# Reading a minibinder's interface, swap by swap

The starting design is a 77-residue minibinder that, as modelled, sets two helices against a pyridoxamine 5'-phosphate oxidase N-terminal domain-containing protein from a Betaproteobacteria bacterium.

Target sequence: MKEPSAARAAELLRRCKVAALGTVHHGAPSVSMVPYAIIEDPLAFVVLVSTLSAHTKEMLEDPNVALMIMEPETGTKPPHTLARVSMQGRAEPISQGDPRFGAARAAYSARFPDMVGLFELGDFTLFAIAPATVRVIAGFAQAASITPASIARSVRHAGQ

Starting binder: SEEDDLPPRPLTEEEKEELFEEGKALAEKSAKAAGASDETLQKAIQGIKKIIFLFNKTINFYKVRKLIHIKTAAVFN

Here is the predicted structure of the unmutated complex.
């Protein structure tokens, strides 16, 4: 029996550690890879990015972003069956004065302990990406649009 | 890895030089592949010096090297 699409999306988001990040620069799209962590209440995807990187400058100029998280391709299944979540959202820097900073740093550090030293360098910044639209492909012929509230509840449940 | 679990000790001057030259070479290769400006490359190299300065006594050689590689990959994504 298949799980509801929101639950399958949440399980994927908790399992995967990397996303494709879509950014915009003067109307032109760019795609890059980012490791991400999850914070809750409200749900956001947290990335740690260098001020030297193109996607960081682009998010500062235009906060409209997209994320795509896909199960790893191993060559063992048809491409259209690969589970994936796509979302549009807004990226905001998380300064040290932001009430979410402690939770974001803790979540990122727990997922990526080898990256903790980057926090000491001064030129890396946390961003929170808050989803506005979420679309999931849960597997064969399983496509759904999921509200941010629904995916947030499912992510919370998957984290228990 | 087992190398990541080694206790910290102060890096020797030879180890600091090795880490810097390895990191600089990696940054130069990455910057060339990315088409990055010389300014971005020099800032990336300054960041490697800062990593070595901040961590040469508090984490082991292999963790410092890993952090240099992680930072360089993050800059030139």
């Amino acid at each position: 029996m298949k799980e509801p699409s929101a639950a399958r999306a949440a399980e994927l988001l908790r399992r995967c550690k990397v996303a494709a990040l879509g950014t915009v620069h003067h109307g032109a799209p760019s795609v890059s890879m980012v490791p991400y962590a999850i914070i809750e209440d409200p749900l956001a995807f947290v990335v740690l990015v260098s001020t030297l990187s193109a996607h960081t400058k682009e998010m500062l100029e235009d906060p409209n972003v997209a994320l795509m998280i896909m199960e790893p391709e191993t060559g063992t299944k048809p491409p259209h069956t690969l589970a994936r979540v796509s979302m549009q959202g807004r990226a905001e820097p998380i300064s040290q004065g932001d009430p979410r900073f402690g939770a974001a740093r803790a979540a990122y550090s727990a997922r990526f302990p080898d990256m903790v030293g980057l926090f000491e360098l001064g030129d890396f910044t946390l961003f929170a990406i808050a989803p506005a639209t979420v679309r999931v492909i849960a597997g064969f012929a399983q496509a759904a649009s999921i509200t941010p509230a629904s995916i947030a509840r499912s992510v919370r449940h998957a984290g228990q | 890895s087992e190398e990541d679990d080694l206790p910290p000790r102060p890096l020797t001057e030879e180890e600091k030089e090795e880490l810097f030259e390895e990191g600089k070479a990696l940054a130069e290769k990455s910057a060339k592949a990315a088409g990055a400006s010389d300014e971005t490359l020099q800032k990336a190299i300054q960041g490697i010096k800062k990593i070595i300065f901040l961590f040469n006594k508090t984490i082991n050689f292999y963790k410092v090297r890993k952090l240099i590689h992680i930072k360089t990959a993050a800059v030139f994504n």

The binder's second and third helices meet a largely helical stretch of the target, from D114 to F124, and also reach the target's loop at L52 and S53. At the binder's tail, N77 hydrogen-bonds to the backbone of target M33.

Every structure and every effect on binding described here comes from computation, not experiment. Each candidate carries one or more swaps in the binder and is compared with the incumbent, the leading design at that point.

1. What does K71Y do in the third helix? The binder's lysine lies against target L118, L121 and F124. With the swap, the modelled interface improves. Tyrosine keeps the same partners, and its broad ring probably suits these oily side chains better than a flexible, charged lysine does. This candidate becomes the incumbent.

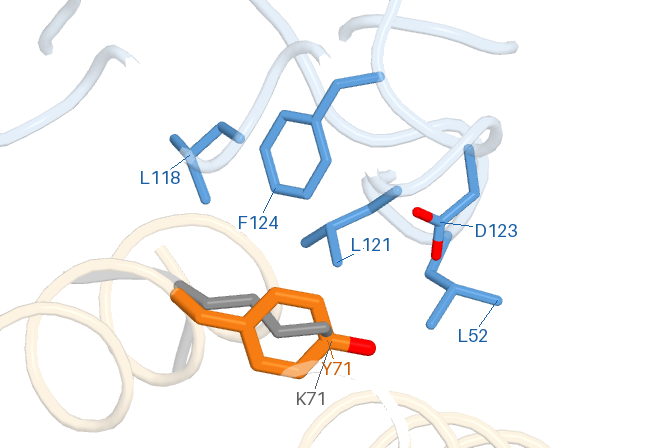
K71Y is shown with the old side chain in gray, the new one in orange, and target residues including L118, L121 and F124 in blue. Throughout, dashed lines are the polar contacts of just the one model drawn; the text goes by what most predictions agree on, which may be fewer bonds.

2. How does L67A fare, one helical turn away? The leucine rests against target G117 and L118. The modelled interface deteriorates sharply. Alanine makes no lasting contact with the target. Glycine has no side chain, so the surface at G117 likely needs a partner long enough to reach in and cover it.

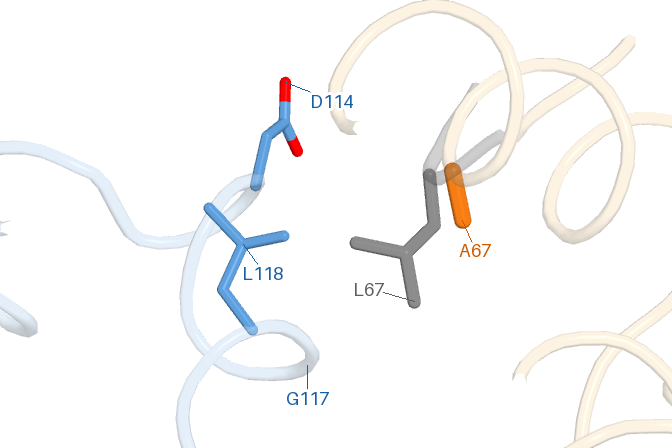
L67A is shown beside target D114, G117 and L118.

3. Does N56Q make a difference? This binder asparagine sits in a loop, with no consistent hold on the target. The modelled interface is essentially unchanged. Glutamine offers the same amide on a longer arm and finds no partner either, so the incumbent stays.

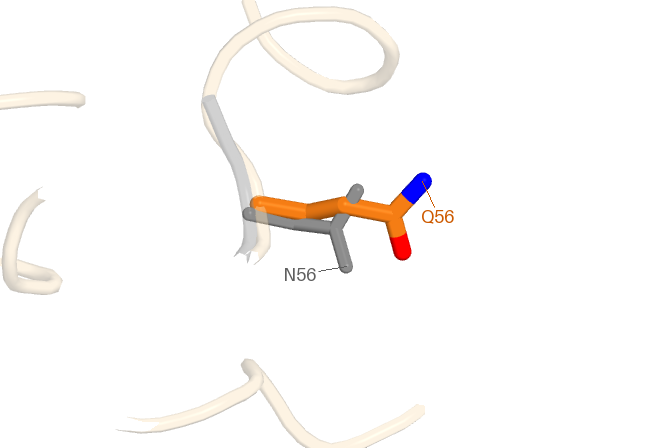
N56Q is shown with no target residue near enough to be drawn.

4. What comes of I70Y/Y71H/N77Q? Binder I70 lies against target D114 and M115, Y71 covers the L118, L121 and F124 patch, and N77 bonds to the M33 backbone. Together the swaps make the modelled interface deteriorate. Both new rings keep their predecessors' partners and binder L67 gains target M115, but Q77 loses the hydrogen bond and only grazes target S32. That loss or the smaller, more polar histidine could be responsible.

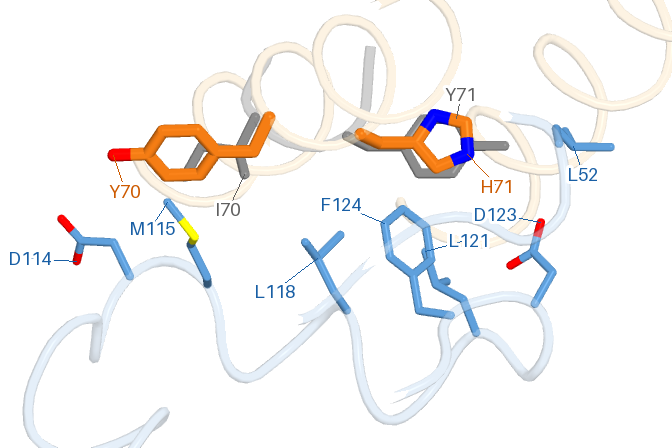
Y71H and I70Y are shown with target residues including D114, M115, L118, L121 and F124.

5. How about F55W in the second helix? The binder's phenylalanine sits against target G117 and E120. The modelled interface deteriorates. Tryptophan touches the same residues, so the contacts do not explain the decline, though the larger ring may be an awkward fit so near the target's backbone.

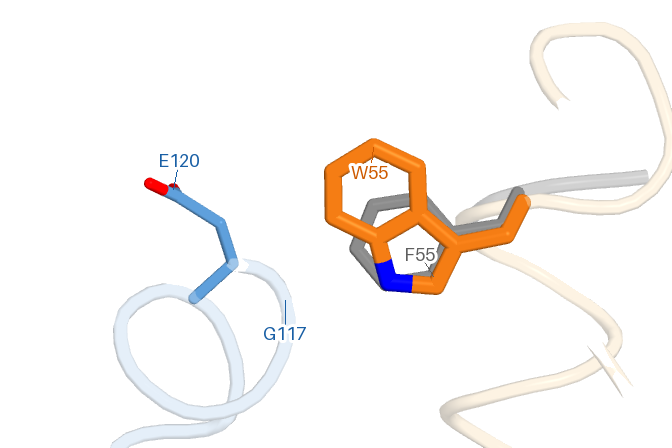
F55W is shown next to target G117 and E120.

6. What is the effect of K50E/L54I/I70L? Binder K50 leans on target L121 and hydrogen-bonds to its backbone, L54 meets target E120, and I70 meets D114 and M115. The modelled interface holds about level. E50 loses the bond, and both it and I54 touch the target only lightly. L70 keeps its partners, while binder Y71 gains a hydrogen bond to target D123. Losses and gains may cancel, or each may be minor. None of these swaps is kept.

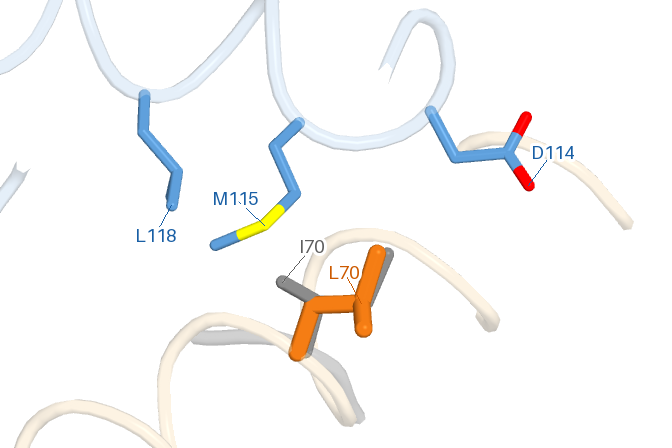
I70L is shown with target D114, M115 and L118.

7. What happens with L67R? This again replaces the leucine lying over target G117 and L118. The modelled interface deteriorates by a wide margin. Arginine just brushes G117 and loses L118, so length alone is not enough: a charged side chain seems a poor match for this nonpolar spot. Binder D4 is no longer close to the similarly charged target D114, but any relief fails to compensate.

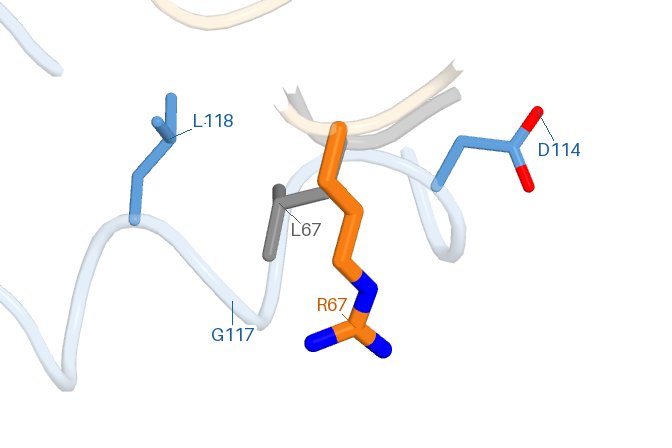
L67R is shown alongside target D114, G117 and L118.

8. What does L54I do by itself? The binder's leucine touches target E120. There is no appreciable change in the modelled interface. Isoleucine, equal in size but differently branched, keeps that contact, which suggests the exact shape matters little here. The incumbent retains leucine.

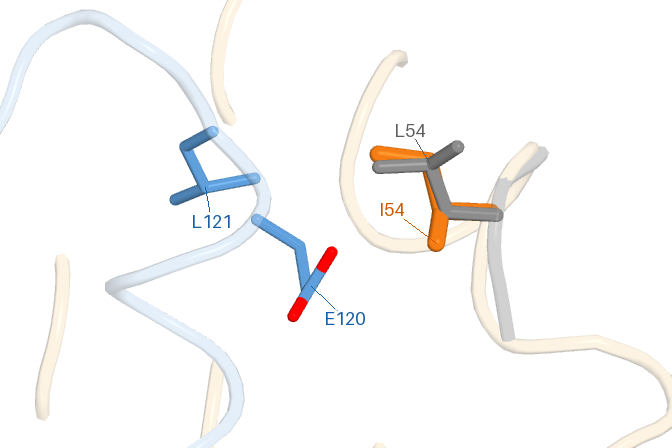
L54I is shown near target E120 and L121.

9. Where does Y71I lead? The incumbent's tyrosine spans target L118, L121 and F124. A large deterioration of the modelled interface follows. Isoleucine holds on to F124 but loses both leucines. Being hydrophobic is apparently insufficient, and the side chain must also reach across the patch.

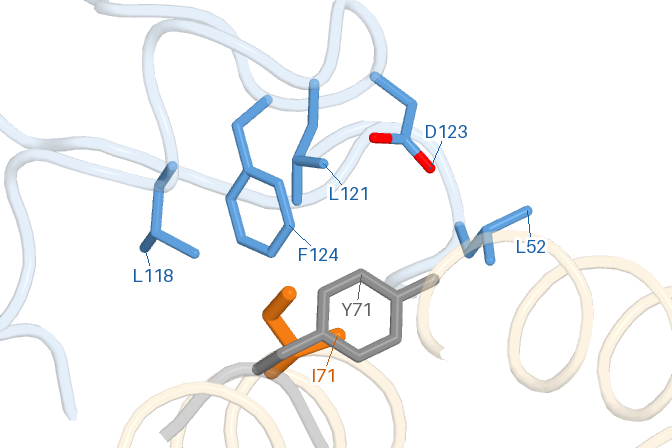
Y71I is shown among target L52, L118, L121, D123 and F124.

10. How does E3K/T40I/I59M compare? Binder E3 and I59 are loop residues with no regular target contact, and T40, in the second helix, skims target L52. The modelled interface improves. K3 and M59 still have no stable partners, while I40 lightly touches target L52 and K57. A more hydrophobic neighbor for L52 may help, as may the shift in charge, but the contacts explain little and no single swap can take the credit. All three pass into the new incumbent.

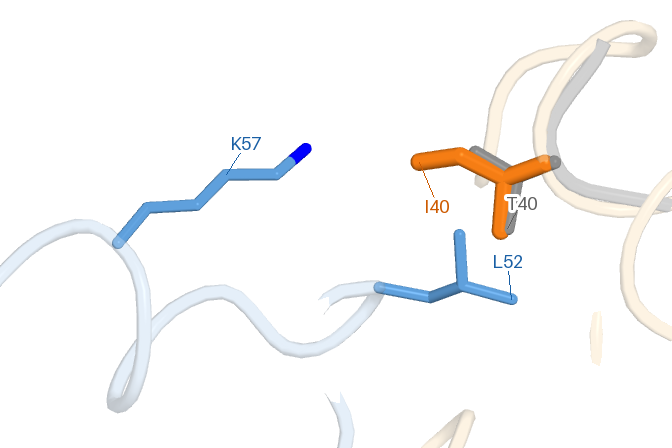
T40I is shown with target L52 and K57.

11. What follows from I40P/I70L/Y71F? In this incumbent, I40 grazes target L52 and K57, I70 rests on D114, and Y71 covers L118, L121 and F124. The modelled interface deteriorates. P40 loses K57, L70 adds M115, and F71 keeps the tyrosine's partners. Proline may disturb the second helix, or the tyrosine's hydroxyl may be missed, but this candidate cannot separate the two.

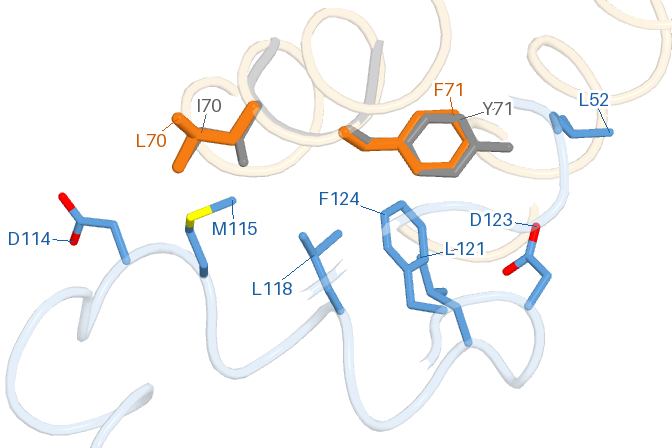
Y71F and I70L are shown with target residues including D114, M115, L118, L121 and F124.

12. What about A44V/L54F/V75L? Binder A44 is in slight contact with target L52, and L54 meets E120. V75 sits against L52 and bonds to target S53 through its backbone. The modelled interface deteriorates substantially. V44 loses its contact, F54 trades E120 for L121, and L75 adds target S50 and F124 while keeping the valine's contacts. Every swap adds bulk, so crowding is plausible despite the new partners.

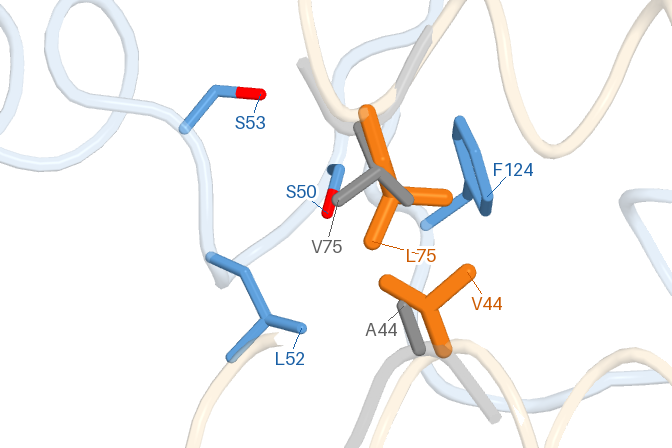
V75L and A44V are shown with target S50, L52, S53 and F124.

13. How does the design respond to A44W/L67W/A74K? Binder A44 grazes target L52, L67 covers G117 and L118, and A74 meets F124 while making a backbone hydrogen bond to S53. Here the modelled interface deteriorates severely. W44 still only grazes L52, W67 adds target M115, and K74 adds L118 and a bond to the L48 backbone. However, binder K66 loses its packing and salt bridge with target D114, and binder D4 also parts from D114. The larger side chains may be shifting the binder's seat.

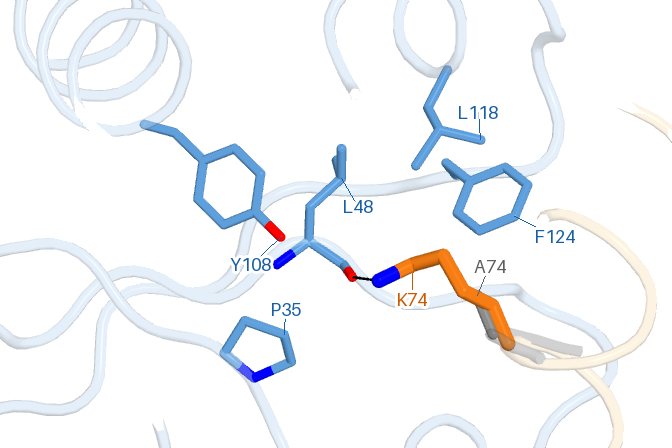
A74K is shown amid target P35, L48, Y108, L118 and F124.

14. What does I51G/L67Y/Y71M bring? Binder I51 lies against target L121, L67 against G117 and L118, and Y71 against L118, L121 and F124. The result is a steep deterioration of the modelled interface. Y67 adds target M115 and hydrogen bonds to the backbone of D114, V116 and G117, and binder F55 picks up L121. But G51 hardly reaches L121, M71 loses L118, and binder I70 loses D114. The backbone bonds from binder A74 and V75 to target S53 also vanish, suggesting a displaced third helix.

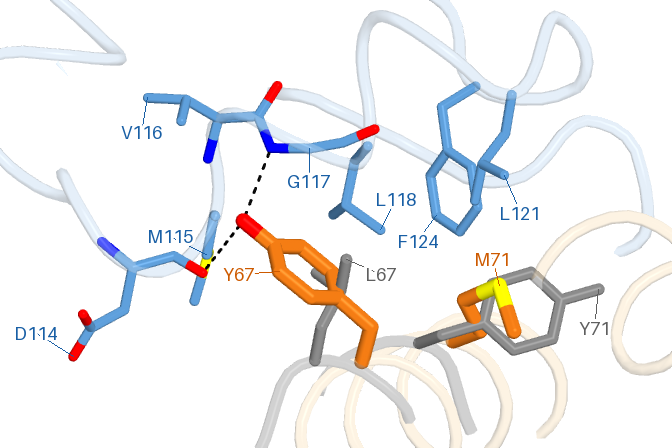
L67Y and Y71M are shown along the target stretch from D114 to F124.

15. Does K43E/L67A/A74V alter the picture? Binder K43 rests against target L52, L67 against G117 and L118, and A74 against F124, with its backbone bonded to S53. The modelled interface deteriorates greatly. E43 and V74 preserve the old contacts, while A67 detaches. L67A was very costly alone in candidate 2, so it is the likeliest cause, and the other swaps remain hard to judge.

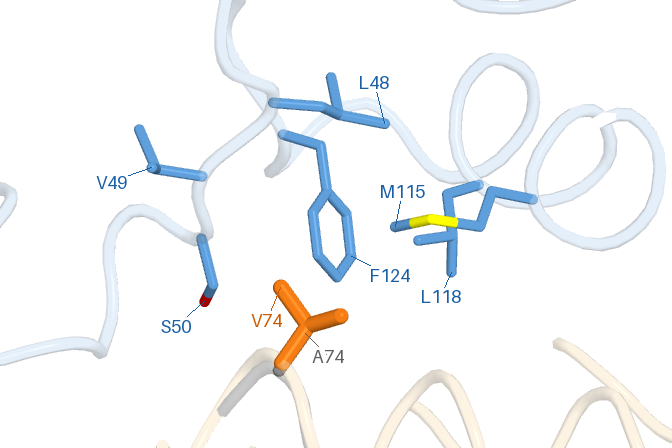
A74V is shown with target residues including L48, L118 and F124.

16. What is the result of F55Y/L67A/N77H? Binder F55 meets target G117 and E120, and L67 meets G117 and L118. N77 bonds to the M33 backbone and, in this incumbent, also lies against target H55. Deterioration of the modelled interface is large. Y55 exchanges its packing for a hydrogen bond to the G117 backbone, H77 keeps only faint contacts, and A67 loses touch. L67A could account for the drop, though the others may add to it.

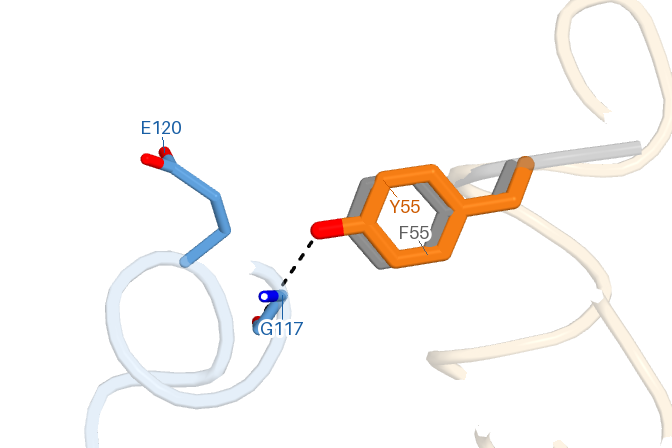
F55Y is shown beside target G117 and E120.

17. How does L67S perform? The leucine it replaces covers target G117 and L118. The modelled interface deteriorates. Small, polar serine has no lasting contact and presumably leaves that surface uncovered. The decline is milder than with L67A alone, but that was tested on an earlier incumbent, so the two are not directly comparable.

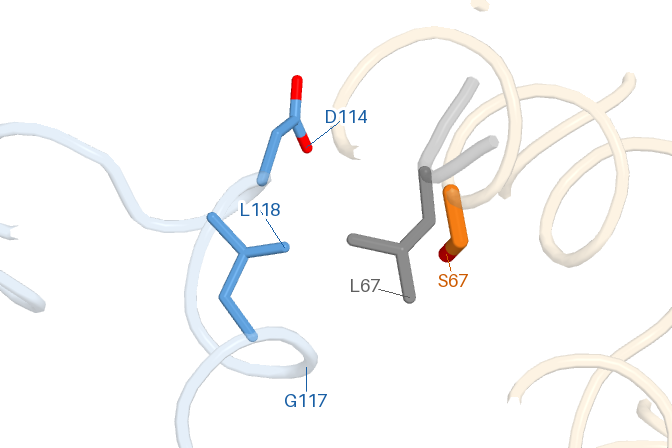
L67S is shown with target D114, G117 and L118.

18. Does K50T matter? The binder's lysine lies along target L121 and hydrogen-bonds to its backbone. The modelled interface stays much as it was. Threonine gives up the bond and makes only glancing contact with L121. Together with candidate 6, this suggests the bond contributes little. The incumbent stands.

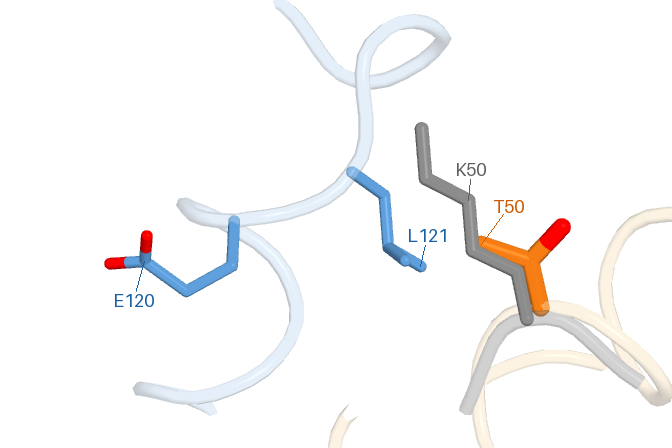
K50T is shown near target E120 and L121.

The best design overall is candidate 10, which carries E3K/T40I/I59M/K71Y. Its interface is predicted with confidence and is greatly improved over the starting model.

Final binder: SEKDDLPPRPLTEEEKEELFEEGKALAEKSAKAAGASDEILQKAIQGIKKIIFLFNKTMNFYKVRKLIHIYTAAVFN

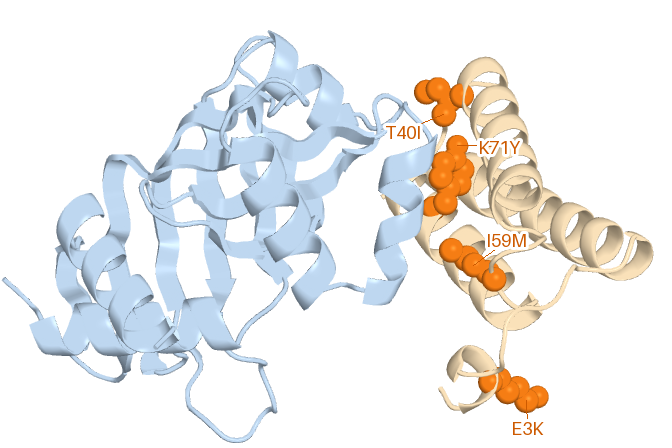
The whole final complex is shown with the target in pale blue, the binder in pale orange, and the side chains that differ from the start as orange spheres.

What does this target want? Above all, the predictions favor well-fitted hydrophobic cover from the binder's third helix: leucine at 67 over target G117 and L118, and tyrosine at 71 across target L118, L121 and F124. They disfavor small or charged residues at 67, and lysine or isoleucine at 71. At binder position 55, phenylalanine is preferred to tryptophan.

Around that core, the favored model retains binder I51 against target L121, the salt bridge from binder K66 to target D114, the backbone bonds from binder A74 and V75 to target S53, and the bond from binder N77 to target M33, though none is tested in isolation. E3K/T40I/I59M is favored as a group, while binder positions 50, 54 and 56 tolerate the single swaps tried. The predictions argue against enlarging several interface residues at once, since new contacts do not guarantee a better fit.